Scientist: The target, a Streptomyces DUF6082 family protein, is MNISTSILLAGVTAAAVGAARIVQETRHQRQRNETVLAGHQIEWLSQVSANADLAEMWAPVGVEARAYQEYMTANRMFCQLSLRNRLGFVTERQLPFHASALMNVEACRRYWARFAAVREEEAIGDEVAEKFNAAMHIAFHAHDQTQSASASAAR

The starting 75-residue minibinder is MSSRRFRKSPAAREVIDLLKEMKKAALNSGDKKKARELLQLKEFLRYSGFLENEEDRKRYLKPTRERFKRILKRR

The predicted pose of the binder on its target:
């Protein structure tokens, strides 16, 4: 190995290590920013859920303030679980149990029936969010099948 | 619920694109007040889809884009 080759190899190695560090730091900053943003989201949903005047102001045309508040309460519950899952407080193995618990709440089932599609489209490119939504879909359909079977048996 | 119908709507695609733009702007703003305002607007637009038809989705897109631009320009 000649001296020129050794110098070039050392330079390439140092540049690769520097690039890897920049990529890692960028990922950590993005995670911190996303967590802060999720906190702002949850805080806003809590305010709308508890304040009918805010709900009336922000609800779309044709949606009653109370109905909007019920959807925003369910939205907050999904956002809280999603954040706990992203932070590792709810693991992938634990997530199905928590998803099932959410789907036992009728307001959460109504929310998911209406808004899963927009959450799924927004999640494209975010693997954590995609896996979260998949777990919610599994729990949603499992609950729906149980309700259908019970209704049939009642006849 | 039918995500297929949502995905095929031209206005629904525009809603998703704008939601992603607002999230990116909120993440990059460096300003807590702007980030909160962008999230409020984003939540509003996301749930304007209570209305299942294309015209209702279009009704909210232009005002939301205008408000988004105003938030970004404010000092």
């Amino acid at each position: 190995m000649n001296i020129s080759t050794s110098i070039l190899l050392a330079g390439v190695t140092a540049a690769a290590v520097g690039a890897a560090r920049i990529v890692q730091e960028t990922r950590h900053q993005r995670q911190r920013n996303e967590t802060v943003l999720a906190g702002h989201q949850i805080e806003w949903l809590s305010q709308v859920s508890a304040n009918a005047d805010l709900a009336e102001m922000w609800a779309p045309v044709g949606v009653e303030a109370r109905a909007y508040q019920e959807y925003m309460t369910a939205n907050r519950m999904f956002c809280q679980l999603s954040l706990r899952n992203r932070l590792g407080f709810v693991t992938e193995r634990q997530l199905p149990f928590h998803a099932s618990a959410l789907m036992n709440v009728e307001a959460c089932r109504r929310y998911w029936a209406r808004f899963a599609a927009v959450r799924e489209e927004e999640a494209i490119g975010d693997e954590v969010a995609e896996k979260f939504n998949a777990a919610m879909h599994i729990a949603f359909h499992a609950h729906d099948q149980t309700q259908s079977a019970s209704a049939s048996a009642a006849r | 619920m039918s995500s297929r119908r949502f995905r095929k709507s031209p206005a629904a695609r525009e809603v998703i694109d704008l939601l992603k733009e607002m999230k990116k702007a909120a993440l990059n703003s460096g300003d807590k007040k702007k980030a909160r305002e962008l999230l409020q607007l984003k939540e509003f637009l996301r749930y304007s889809g209570f209305l299942e038809n294309e015209e209702d989705r279009k009704r909210y897109l232009k005002p939301t884009r205008e408000r988004f631009k105003r938030i970004l320009k404010r000092r």

Where do they meet?

Colleague: At a mostly helical target site, with hydrophobic L37, W44, M72, F115 and V118, acidic E121 and E122, and a loop bearing W58, P60 and V61. Every structure and binding effect here is computed, not measured.

Scientist: Would the binder be preferred with K to H at position 23?

Colleague: No, predicted binding is far worse. This second-helix lysine only grazes target E34 and L37, and the histidine candidate has no reliable pose, leaving the cause unclear.

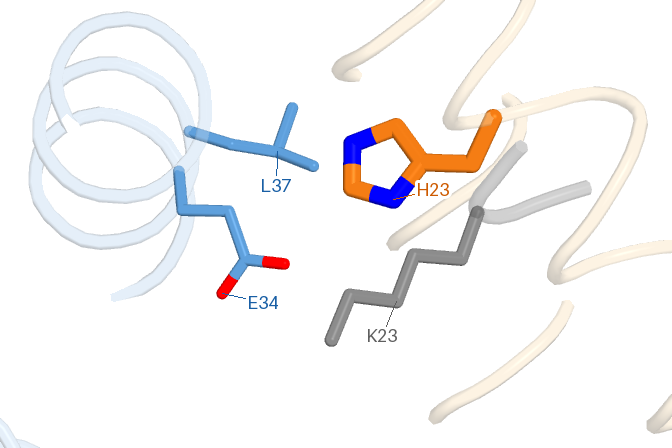
K to H at position 23 near target E34 and L37, overlaid on the earlier pose, with the old side chain gray, the new orange and target residues blue. In every panel, a dashed line is a polar contact in that particular model; only those that persist from model to model count as bonds in the text.

Scientist: What comes of L to W at position 38?

Colleague: No meaningful predicted shift. Neither side chain at this third-helix position keeps hold of the target, which may explain why extra bulk is tolerated.

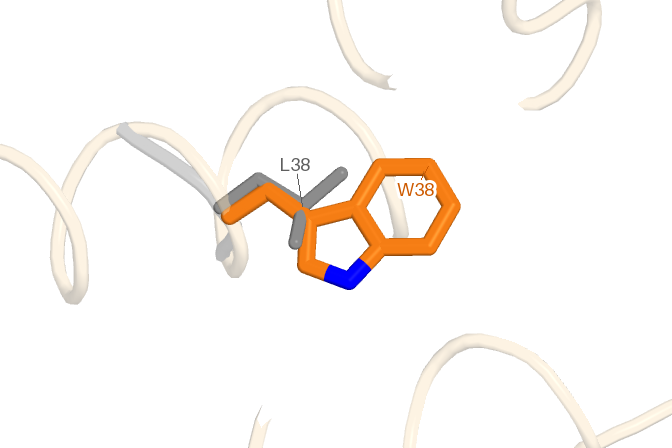
L to W at position 38, with no target residue close enough to draw.

Scientist: Does F to L at position 50 weaken binding?

Colleague: It is predicted to be equivalent. The loop phenylalanine rests against target V63, Y71, R114 and F115, while leucine meets V118 instead. The ring seems dispensable.

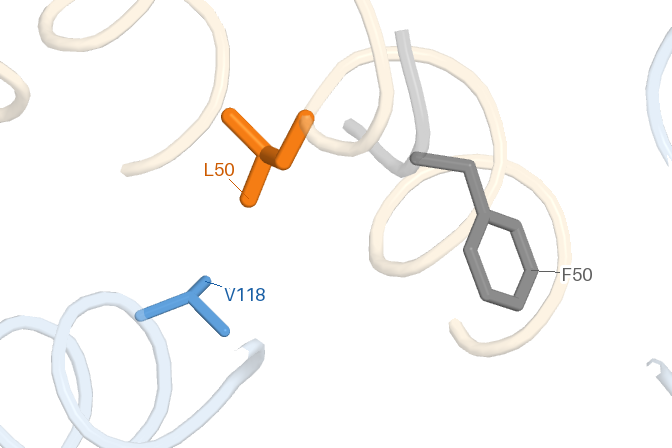
F to L at position 50 near target V118, with the old binder overlaid on the new pose.

Scientist: How does L to K at position 41 compare?

Colleague: Far worse in the model, with no dependable pose. This third-helix leucine only brushes target W58, so perhaps a charge here upsets the binder's own packing.

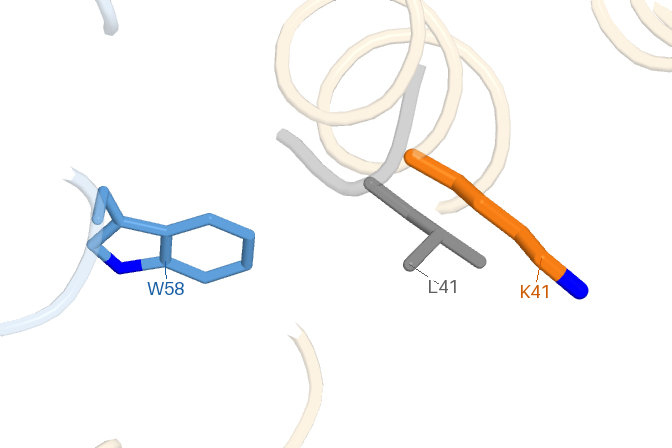
L to K at position 41 near target W58.

Scientist: Is R to K at position 7 an improvement?

Colleague: Predicted binding is neither better nor worse. In the first helix, both positive side chains lie against target E121 and form a salt bridge with it.

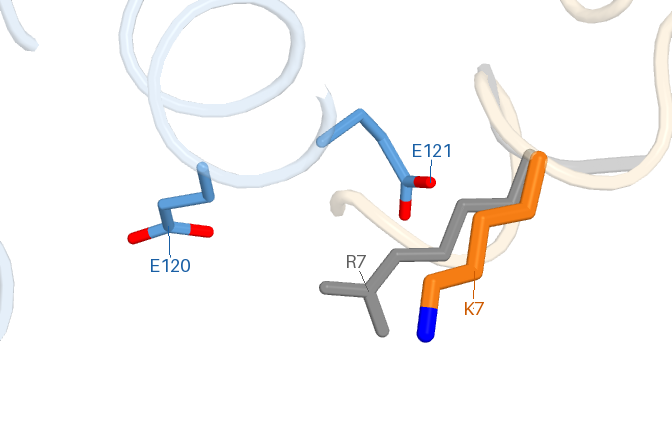
R to K at position 7 near target E120 and E121.

Scientist: Do I to K at position 16 and F to V at position 50 together favour binding or disfavour it?

Colleague: They are predicted to favour it, making this the best design so far. In the second helix, I16 lay against target V118 and E121; lysine loses V118 but adds a salt bridge to E121. V50 gives up the ring's contacts. The new charge pair is a plausible cause, but neither substitution is isolated.

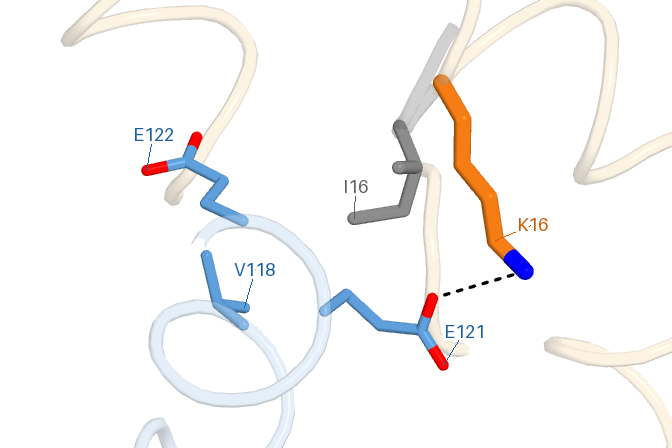
I to K at position 16 near target V118, E121 and E122.

Scientist: Building on that, would N to D at position 28 be preferred?

Colleague: No, neither is expected to bind better. This second-helix position makes no lasting target contact, with or without the charge.

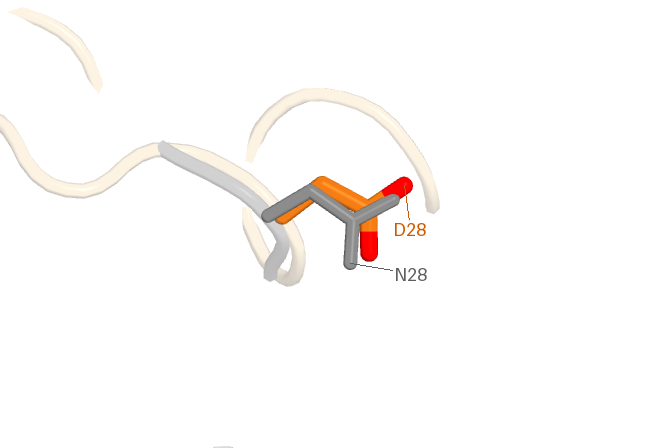
N to D at position 28, with no target residue close enough to draw.

Scientist: What is the outcome of E to I at position 52?

Colleague: A large predicted reduction. The loop glutamate forms a salt bridge with target R114, whereas isoleucine merely skims R114 and F115. Losing that charge pair is the likely cost.

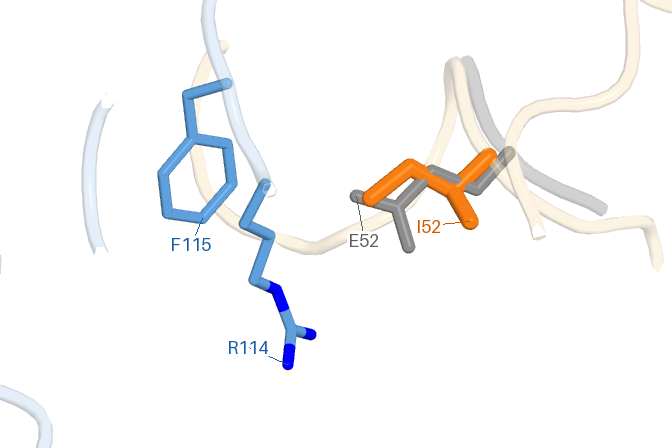
E to I at position 52 near target R114 and F115.

Scientist: I wonder whether L to Y at position 27 makes a weaker binder.

Colleague: Just an equivalent one, by prediction. This second-helix leucine sits against target N33, E34 and L37. Tyrosine keeps N33 and L37, which apparently suffices.

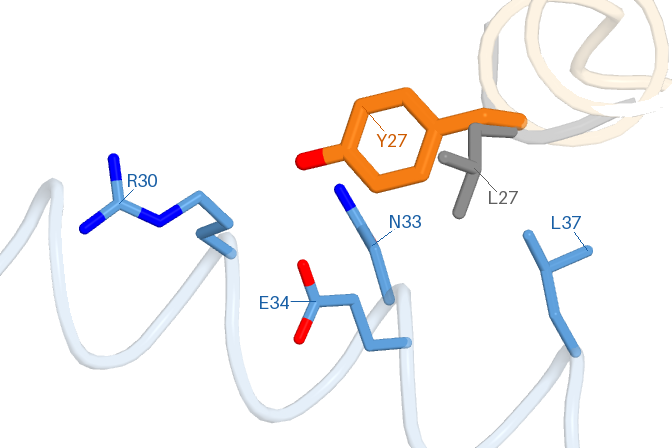
L to Y at position 27 near target R30, N33, E34 and L37.

Scientist: Following L to E at position 27 and Y to F at position 60, how does the binder compare?

Colleague: Its modelled binding is far worse. E27 hardly reaches target L37 and brings a negative charge toward target E34. In the fourth helix, Y60 rested on target P60 and hydrogen-bonded to the V61 backbone; phenylalanine, lacking the hydroxyl, shifts to M57 and W58. Either substitution could be responsible.

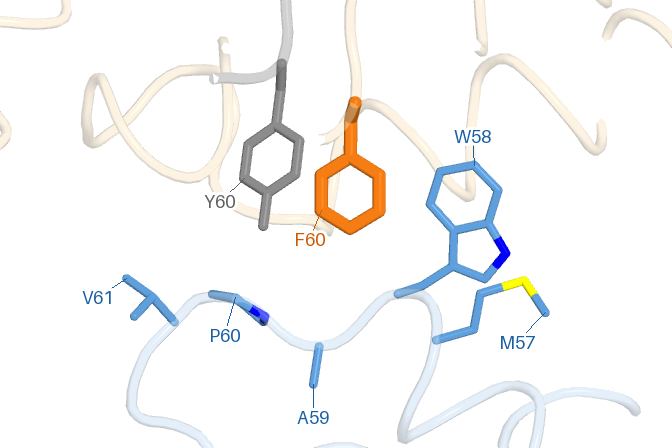
Y to F at position 60 near target M57, W58, P60 and V61.

Scientist: Does L to M at position 39 improve things?

Colleague: No, predicted binding holds level. This third-helix leucine contacts target L37, H40 and Q41. Methionine, similarly hydrophobic, keeps all but Q41.

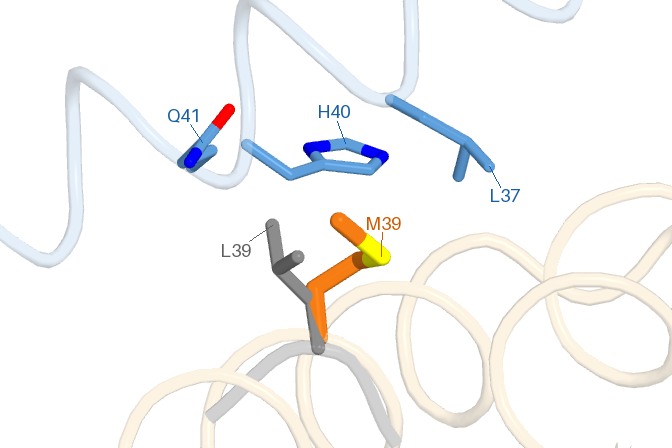
L to M at position 39 near target L37, H40 and Q41.

Scientist: Does R to L at position 7 help or hinder?

Colleague: Neither, the model suggests. R7 now rests on target A117, and leucine touches both A117 and E121. Binder R4 and K8 gain salt bridges to target E120 and E121, while binder K42 loses its bridge to E122. Position 7 seems not to need a charge.

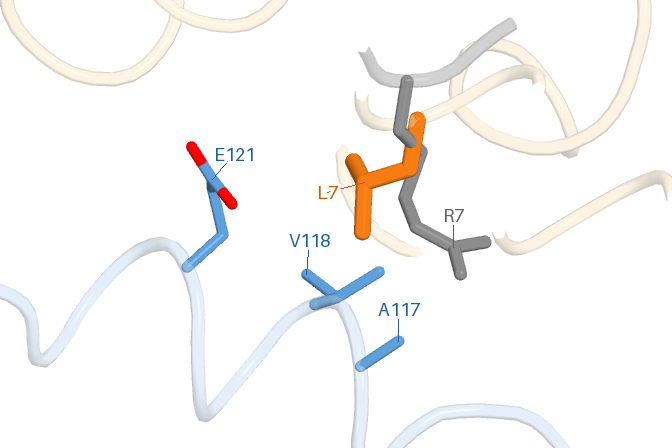
R to L at position 7 near target A117, V118 and E121.

Scientist: Would F to Y at position 44 with Y to I at position 60 be preferred?

Colleague: No, the best design so far is predicted to bind far better. Third-helix F44 lies against target W58 and P60, but tyrosine keeps only W58. Binder I60 loses both the P60 contact and the V61 hydrogen bond. A loosened grip on this loop may explain it, though the substitutions can't be separated.

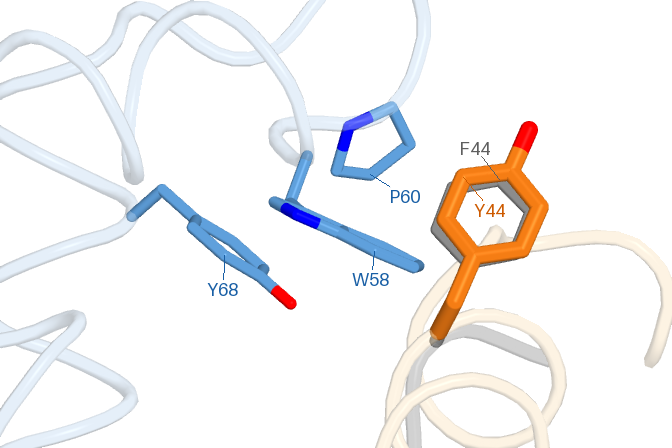
F to Y at position 44 near target W58, P60 and Y68.

Scientist: What does F to L at position 44 do alone?

Colleague: It reduces predicted binding. Leucine touches target W44 and W58 but leaves P60, as does binder Y60. Binder E43 also loses its hydrogen bond to target N75. The flat ring probably fits this surface better.

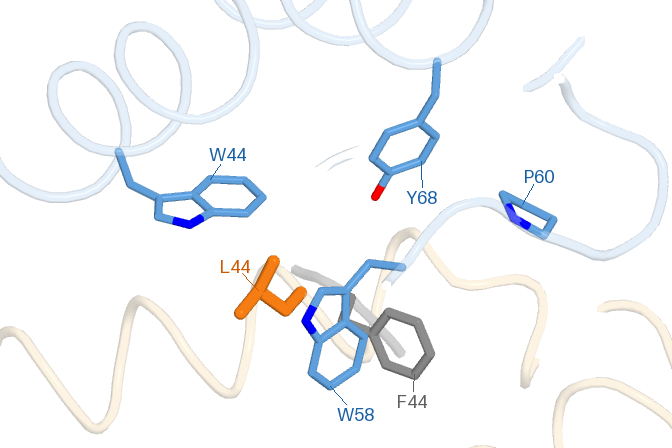
F to L at position 44 near target W44, W58, P60 and Y68.

Scientist: Is the binder weaker with K to L at position 42?

Colleague: Stronger, the model predicts, so this becomes the best design so far. The third-helix lysine had a salt bridge with target E122, and leucine makes no stable target contact. However, binder K23 now pairs with E122, binder L51 settles on target V118, and binder R46 is no longer near the like-charged target R119. The benefit may therefore be indirect.

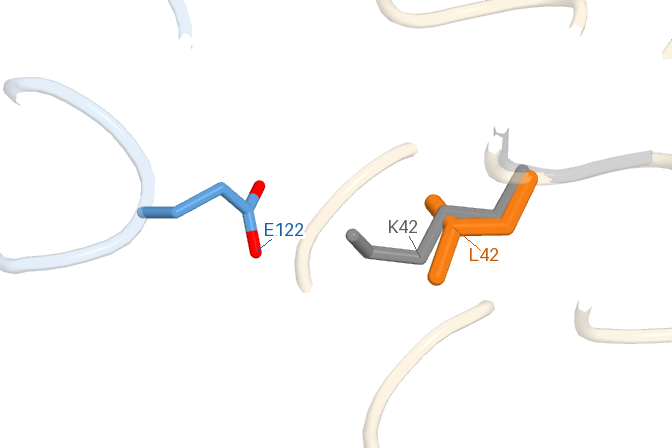
K to L at position 42 near target E122.

Scientist: How does Y to V at position 47 compare with that?

Colleague: Predicted binding is far worse. This third-helix tyrosine nestles among target M72, N75, Y111, F115 and V118, hydrogen-bonding to N75 and Y111. Valine touches Y68, M72 and F115 but loses those bonds, and is probably too short to fill the pocket.

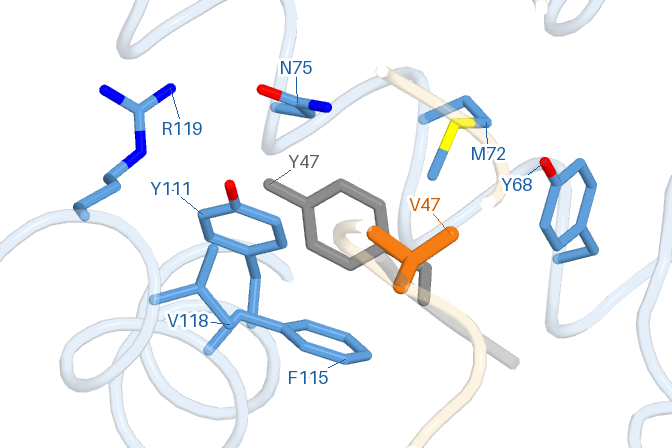
Y to V at position 47 near target M72, N75, Y111, F115 and V118.

Scientist: Is R to K at position 13 an improvement?

Colleague: No, it is computed to be about the same. This second-helix substitution preserves the charge, and neither residue steadily engages the target.

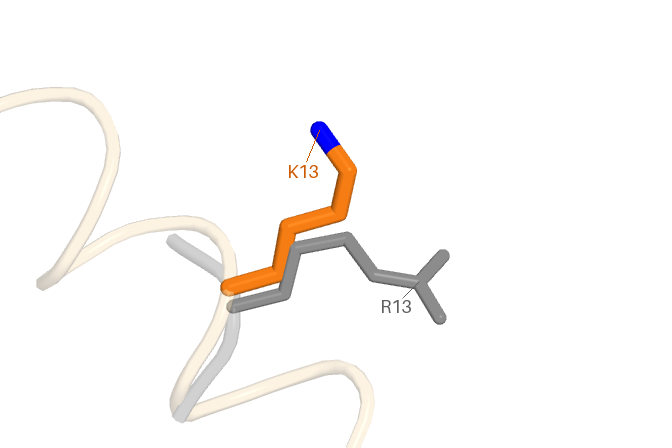
R to K at position 13, with no target residue close enough to draw.

Scientist: Does E to H at position 43 favour binding or disfavour it?

Colleague: The prediction disfavours it. The third-helix glutamate hydrogen-bonds to target Q41 and N75 and lies against W44. Histidine keeps N75 and W44 and adds L45 and M72, but loses Q41. The binder's K23 bridge and L51 contact also disappear. The added packing apparently can't compensate.

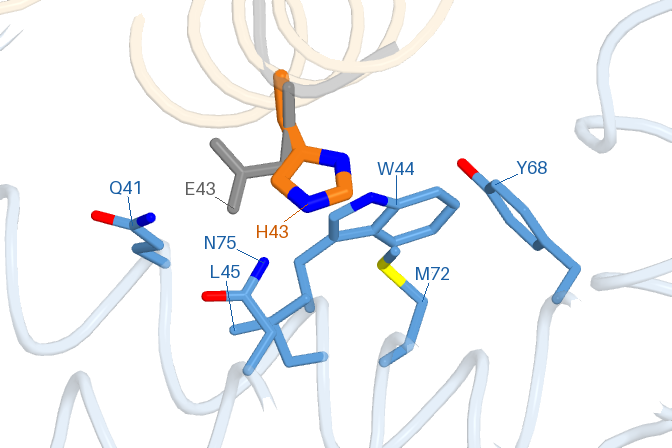
E to H at position 43 near target Q41, W44, L45, M72 and N75.

Scientist: Which design is best overall?

Colleague: The candidate carrying K16, L42 and V50, predicted to bind far better than the start, with a confidently modelled interface: MSSRRFRKSPAAREVKDLLKEMKKAALNSGDKKKARELLQLLEFLRYSGVLENEEDRKRYLKPTRERFKRILKRR

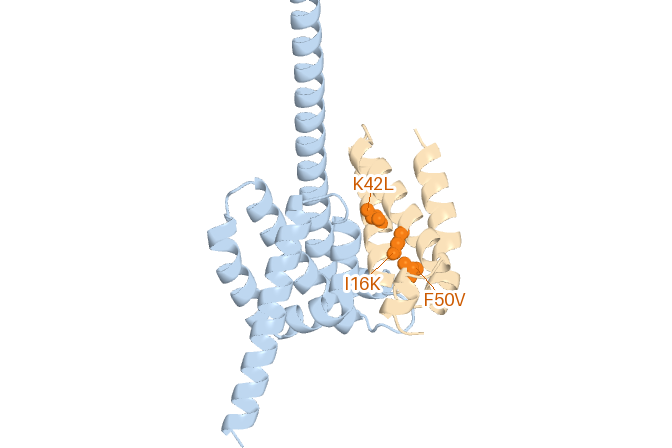
The final complex, with the target pale blue, the binder pale orange and side chains that differ from the start as orange spheres.

Scientist: So what does this target want from a binder?

Colleague: The predictions favour a third helix with tyrosine at 47 bonding to target N75 and Y111, glutamate at 43 bonding to Q41 and N75, and phenylalanine at 44 against W58 and P60. Tyrosine at 60 probably helps hold that loop, though it was never changed alone.

They also favour complementary charges: binder E52 facing target R114, K16 facing E121, and K23 and R46 facing E122. Near target L37, leucine or tyrosine suits binder position 27, and leucine or methionine suits 39. Leucine is preferred over lysine at 42, while 7, 13, 28, 38 and 50 accommodate the substitutions tried.

They argue against smaller aliphatic side chains at 44 or 47, histidine at 23 or 43, lysine at 41, and giving up the negative charge at 52.